The starting design was a 66-residue helical minibinder that lay against a helical patch, and the loops beside it, on a non-canonical purine NTP pyrophosphatase from Bradyrhizobium.

Target sequence: MDLRFLTKNDYKFGEFRKLFKGTRYDLVKASVSIDEIQTDDMEVLVRDKVVKAFAKIKRPIFVDHTGLQFPFLGGFPGGLTEIFWNKLKNKRLAEIVGQSADPAVTAITYLAYCDGKKIEVFTGRIEGVVARKPRGPEGFQWDPIFVPNGFKKTFAEMGDQKNSISMRKLAVDKLISFLNENANA

Starting design: SKKKYNAQLFYLFVIILLMALAVSRKEFDKKFDKFEKEYEKAIKKNPDGYLTEEDKKKIIKKVLKS

Backbone model:
């Protein structure tokens, strides 16, 4: 069964495709442009995004947003993570947060699915710490500085092992369960 | 070092301040560009990468005026 996913990022599309491997869903990329609202509230952001995506595609579709929350910053940046990270980058965040007394960080993925009748939201959350310096391959945002609790490696160092535990996997599993239940109804 | 960390914390603070104050992406980008320019000037004057409180106040004042 085809499942539409809104993204213009081939790397992100590939990451999500890995999570659907072995399921009855085949991910189909939808690359339309959406004006994303700027807010730290990730649920508001992702609900707005899926409404706009459905309005353009007029077919069932899901969207994503992944962000970071730092206790060091009172839970900021949330939905503003992309702008925040782009200005600071991995090395500076590792030096500021990773080398601090409070290196805690939460990674959260929100998915929103719209079928034209309703919107469903799914979340996946992973607690971790910011590494003291970036480690592993660069190439995907803050993966070189995120160390999930219970592990010594960054997401970047984990490679494919990341996909078994990530915030994206946790959210995707809930979406798949929802879709399977509705297919049987 | 602690001196470099001082300047890094200030950098982070200004990013958060601009994200809270800017009414548009265009305004954010304009003020951020001014900040980068003034920050680099101040860092060059301080070879250990340290920013005095007077340096920080001058930078913020110039950025908010831009």
């Amino acid at each position: 069964m085809d499942l539409r996913f809104l993204t213009k990022n081939d790397y992100k599309f590939g990451e999500f495709r890995k999570l659907f491997k072995g399921t009855r869903y085949d991910l189909v990329k939808a690359s339309v442009s959406i004006d994303e609202i700027q807010t730290d509230d990730m649920e508001v952001l992702v609900r707005d995004k899926v409404v706009k995506a459905f309005a353009k595609i007029k077919r069932p579709i899901f969207v994503d947003h992944t962000g970071l929350q730092f206790p060091f910053l009172g839970g900021f940046p949330g939905g503003l993570t992309e702008i925040f990270w782009n200005k600071l980058k991995n090395k500076r965040l590792a030096e500021i947060v990773g080398q601090s007394a409070d290196p805690a960080v939460t990674a959260i993925t929100y998915l929103a699915y719209c079928d034209g009748k309703k919107i469903e939201v799914f979340t996946g959350r992973i607690e971790g710490v910011v590494a003291r310096k970036p480690r592993g391959p660069e190439g995907f945002q803050w993966d070189p500085i995120f160390v999930p609790n219970g592990f010594k490696k960054t997401f970047a160092e984990m490679g494919d092992q990341k996909n078994s535990i990530s915030m994206r996997k946790l959210a995707v599993d809930k979406l798949i369960s929802f879709l399977n239940e509705n297919a049987n109804a | 070092s602690k001196k470099k960390y001082n300047a890094q914390l200030f950098y982070l603070f200004v990013i958060i301040l601009l994200m809270a104050l800017a009414v548009s992406r265009k305004e954010f980008d304009k003020k951020f560009d001014k900040f980068e320019k003034e920050y680099e000037k101040a860092i060059k004057k301080n070879p250990d990468g340290y920013l005095t409180e007077e340096d920080k106040k001058k930078i913020i004042k110039k950025v908010l005026k831009s």

All structures here were predicted, and every effect on binding was computed from those models rather than measured.

The binder's first helix supplied most of the contacts. Lys4, Tyr5, Gln8 and Tyr11 met the target around Arg92, Glu95 and Ile96, while Leu9, Leu12, Ile15 and Met19 followed a hydrophobic stretch including the target's Phe72, Phe76, Phe84 and Leu88. From the second helix, Phe28 and Phe32 leaned on the target's Lys87.

The first candidate combined Lys4 to Asn, Tyr11 to Glu, Leu12 to Ile and Phe28 to Gln. With these in place, the binder was predicted to fall far short of the starting design, and it had no reliable placement. Lys4 had formed a salt bridge with the target's Glu95, and the other three had covered nonpolar surface, including its Ile83, Phe84 and Leu88. Losing so much together probably overwhelmed the interface.

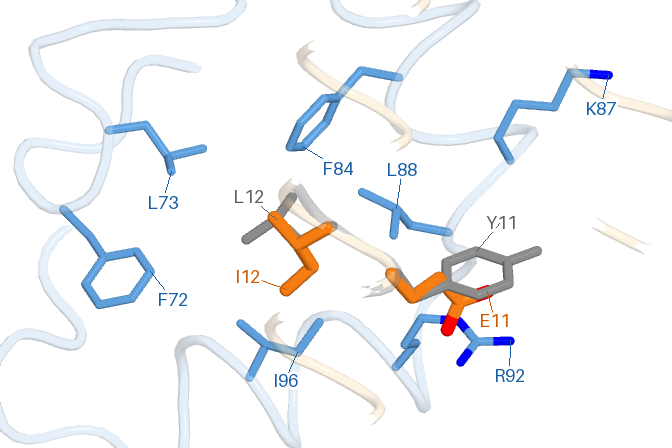
Leu12 to Ile and Tyr11 to Glu, overlaid on the earlier pose near the target's Phe84, Leu88 and Arg92, with old side chains gray, new ones orange and target residues blue. Each close-up shows one of several predicted models, with close polar atoms joined by dashes; a bond that most other predictions lack is treated as absent in the text.

The Gln8 to Gly variant, also built from the starting design, was the weaker predicted binder. Gln8 had hydrogen-bonded to the target's Arg92 and Glu95 and rested against Arg92 and Ile96, whereas glycine only grazed Ile96. The binder's Tyr5 also lost its hold on Ile96, and a few new contacts nearby evidently did not compensate. Glycine may have loosened the helix as well.

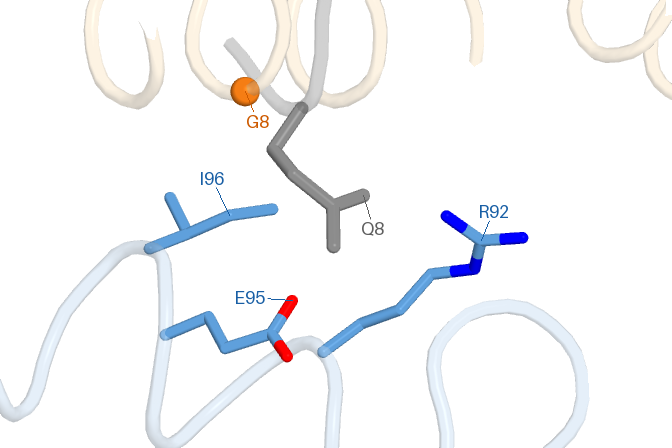
Gln8 to Gly beside the target's Arg92, Glu95 and Ile96.

With Tyr5 to Val, Gln8 to Glu, Tyr11 to Glu and Asp29 to Trp introduced, predicted affinity fell sharply, and the binding mode became uncertain. Valine could not reproduce Tyr5's side-chain hydrogen bonding near the target's Ile96, and two new acids in a region containing its Glu95 and Leu88 may have added to the cost.

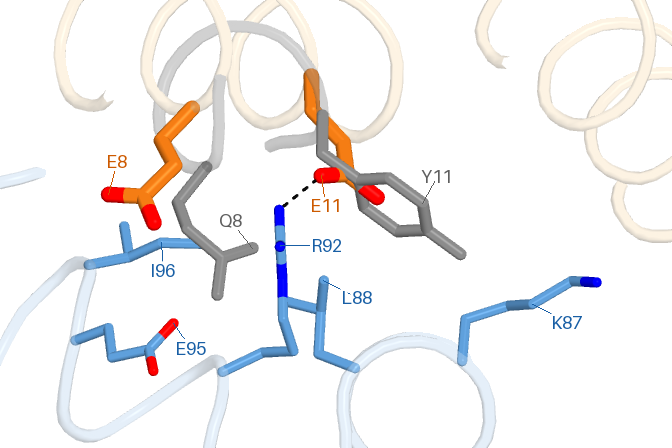
Gln8 to Glu and Tyr11 to Glu near the target's Leu88, Arg92, Glu95 and Ile96.

With Gln8 to Phe, Tyr11 to Asp, Leu12 to Glu and Arg25 to Gln, the binder badly underperformed the starting design in the prediction and could not be placed with confidence. Leu12 had sat among the target's Phe84, Leu88 and Ile96, so burying a charge there is a plausible culprit, though it was not tested alone.

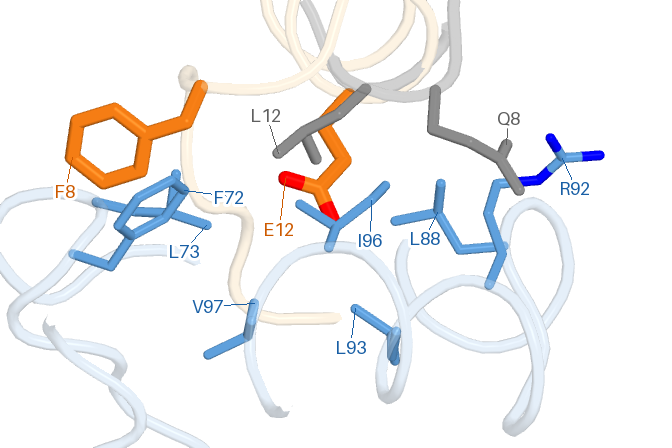
Gln8 to Phe and Leu12 to Glu, overlaid on the earlier pose near the target's Phe72, Leu88, Arg92 and Ile96.

The Tyr11 to Phe variant came out as the stronger predicted binder and became the current lead. Both rings lay against the target's Leu88 and Arg92, so the contacts alone did not explain the gain. The hydroxyl had no hydrogen bond to the target, and removing it may have made the ring easier to bury.

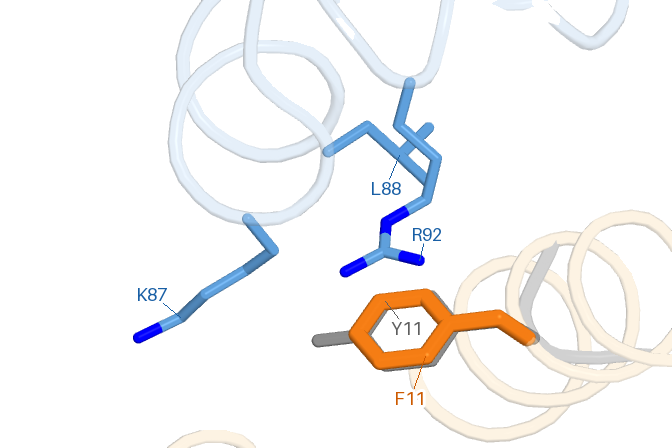
Tyr11 to Phe beside the target's Lys87, Leu88 and Arg92.

With Leu21 to Met introduced, computed affinity held about steady, and the lead kept its leucine. Neither side chain made lasting contact with the target.

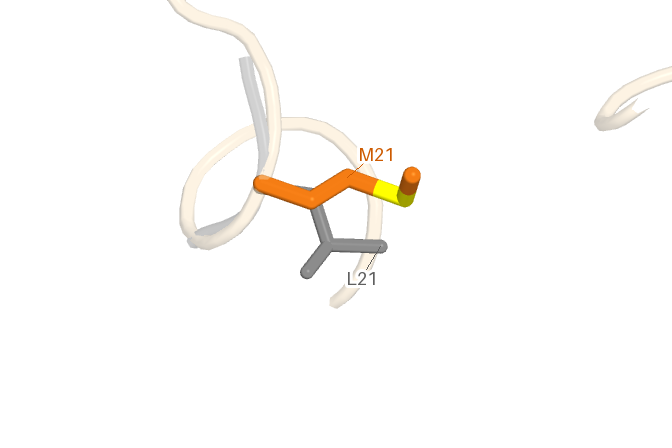
Leu21 to Met, with no target residue close enough to draw.

With Asp29 to Tyr in place, the binder was predicted to underperform the current lead. In that lead, Asp29 formed a salt bridge with the target's Lys87, while tyrosine merely rested against the lysine. The binder's Arg25 moved away from that like charge and onto the target's Gln38 and Ile83, but this apparently did not repay the lost charge pair.

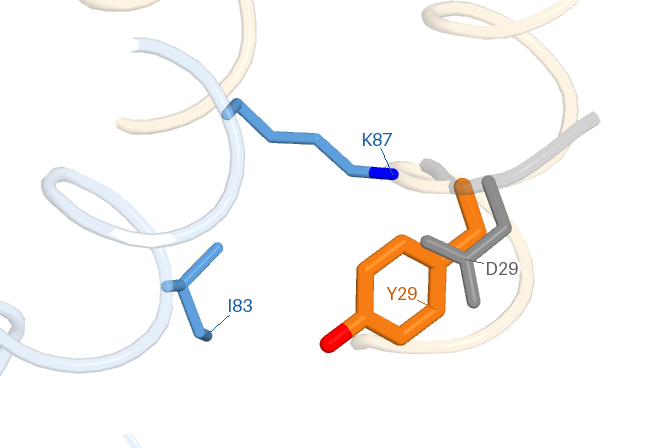
Asp29 to Tyr beside the target's Ile83 and Lys87.

A variant carrying Gln8 to Glu, Leu9 to Asp, Ile15 to Val and Phe32 to Gln was built from the current lead. It was by far the weaker predicted binder, with no dependable pose. It put acids near the target's Glu95 and Phe72 and shrank two side chains that had covered its Lys87, and any of these could have contributed.

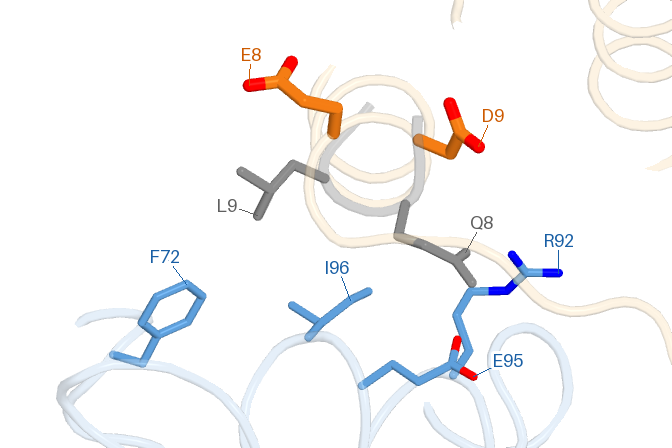
Gln8 to Glu and Leu9 to Asp, overlaid on the earlier pose near the target's Phe72, Arg92, Glu95 and Ile96.

With Met19 to Val introduced, predicted affinity fell. Methionine had reached into a cluster formed by the target's Phe76, Leu80, Ile83 and Phe84. Valine lost Phe76 and only brushed the rest. The binder's Ile15 and Ile16 picked up contact with Phe84, but the short, branched side chain seems to have left the site underfilled.

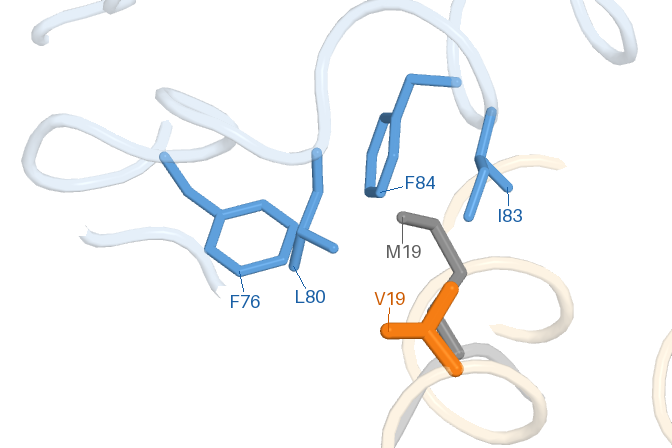
Met19 to Val facing the target's Phe76, Leu80, Ile83 and Phe84.

With Ile15 to Leu in place, the binder outperformed the current lead in the model and took over from it. Leucine kept the contacts with the target's Lys87 and Leu88 and added Phe84, probably because branching farther from the backbone suited that space. The binder's Arg25 also no longer sat close to Lys87, which may have eased repulsion.

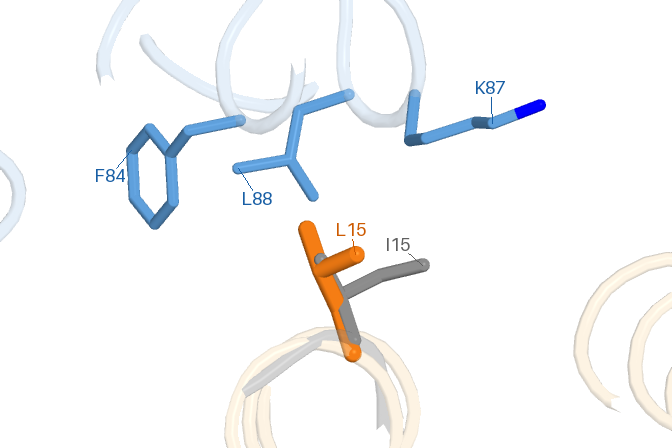
Ile15 to Leu among the target's Phe84, Lys87 and Leu88.

The Asn46 to Tyr variant was predicted to be neither stronger nor weaker, and it was not carried forward. This binder loop position stayed clear of the target with either residue.

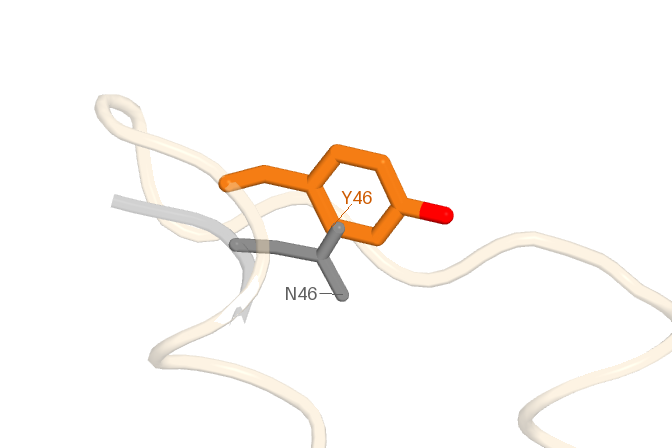
Asn46 to Tyr, with no target residue within drawing range.

With Leu9 to Val, Phe11 to Trp, Leu12 to Ile and Phe32 to Glu introduced, expected affinity dropped steeply, and the model settled on no trustworthy arrangement. Three replacements stayed hydrophobic but altered shapes that had met the target's Phe84, Leu88 and Ile96. The fourth took a ring off its Lys87. Their effects could not be separated.

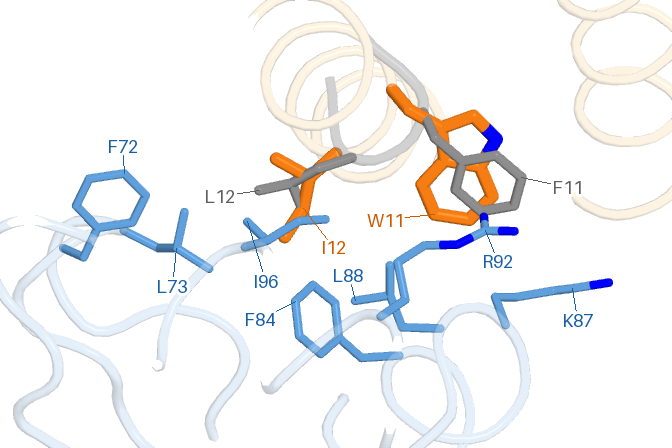
Leu12 to Ile and Phe11 to Trp near the target's Phe84, Leu88, Arg92 and Ile96.

With Phe32 to Pro alone, the binder was predicted to trail the current lead by a wide margin, and its position became uncertain. Phe32 had rested on the target's Lys87. Proline removed that ring and probably also disrupted the binder's second helix, so the result need not reflect the contact alone.

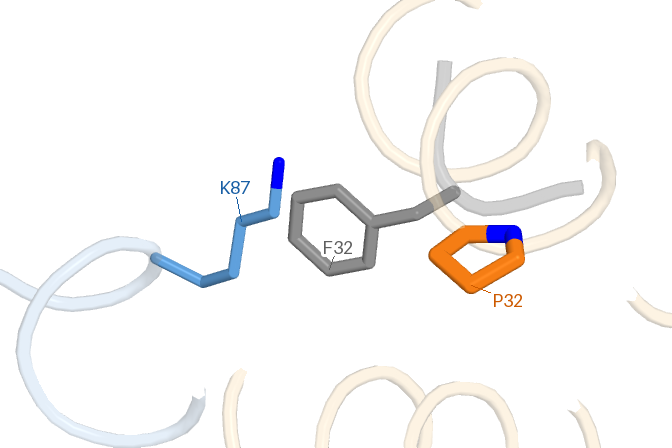
Phe32 to Pro, overlaid on the earlier pose beside the target's Lys87.

The variant with Gln8 to Tyr, Met19 to Phe, Phe32 to Glu and Tyr39 to Trp was much the weaker predicted binder and lacked a convincing pose. Rigid rings may have crowded the sites that flexible side chains had occupied by the target's Arg92 and Phe76. The ring against its Lys87 was also gone again.

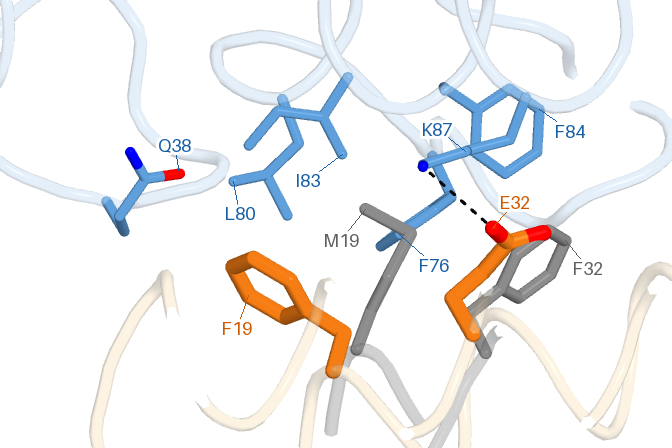
Met19 to Phe and Phe32 to Glu near the target's Phe76, Ile83, Phe84 and Lys87.

With Lys4 to Arg, Gln8 to Leu, Leu17 to Met and Ile60 to Leu introduced, predicted affinity rose, and all four were kept. Arg4 preserved the salt bridge to the target's Glu95, although it came near the like-charged Lys91. Leu8 gave up glutamine's hydrogen bonds but nestled against the target's Arg92, Glu95 and Ile96, while positions 17 and 60 stayed off the interface. Elsewhere, the binder's Glu40 gained a salt bridge with Arg92, and its Ile16 lost contact with the target's Leu73. Nonpolar packing with a new charge pair could explain the gain, but no single replacement can be credited.

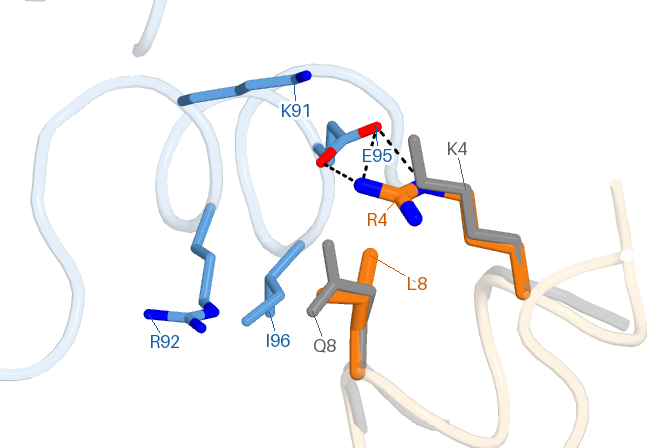
Gln8 to Leu and Lys4 to Arg beside the target's Lys91, Arg92, Glu95 and Ile96.

That candidate was the best overall, carrying Phe11 and Leu15 along with Arg4, Leu8, Met17 and Leu60. It was predicted to bind far better than the starting design, with a confidently modelled interface.

Final design: SKKRYNALLFFLFVLIMLMALAVSRKEFDKKFDKFEKEYEKAIKKNPDGYLTEEDKKKILKKVLKS

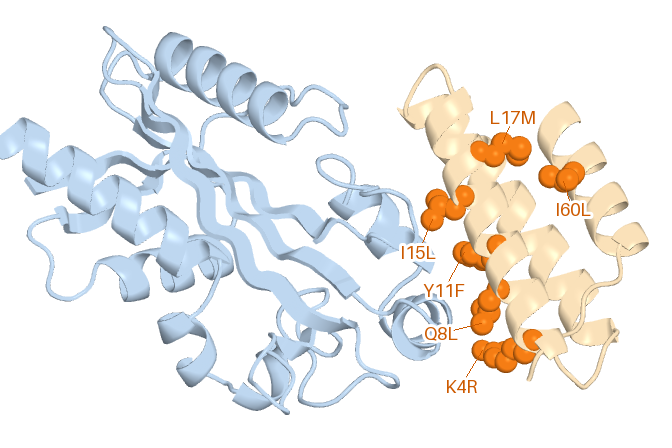
The final complex, with the target pale blue, the binder pale orange and the side chains that differ from the start as orange spheres.

For this target, the predictions favored a helix with a well-fitted hydrophobic face. On the binder, that meant Phe over Tyr at position 11, Leu over Ile at 15 and long, flexible Met over Val at 19, with Leu12 and Ile16 helping to cover the target's Phe84. Position 8 did better with a side chain than with glycine, and leucine served in the best design. Around that core, the favored designs kept Tyr5 by the target's Ile96, Phe28 and Phe32 against its Lys87, and opposite charges at the rim: a basic residue at 4 for Glu95, Asp29 near Lys87 and Glu40 for Arg92.

The predictions argued against shortening position 19, trading away the acid at 29 or putting proline at 32. Acids on the first helix's binding face and large rings at 8 or 19 also look risky, though they appeared only in combinations. Single replacements away from the interface made little predicted difference.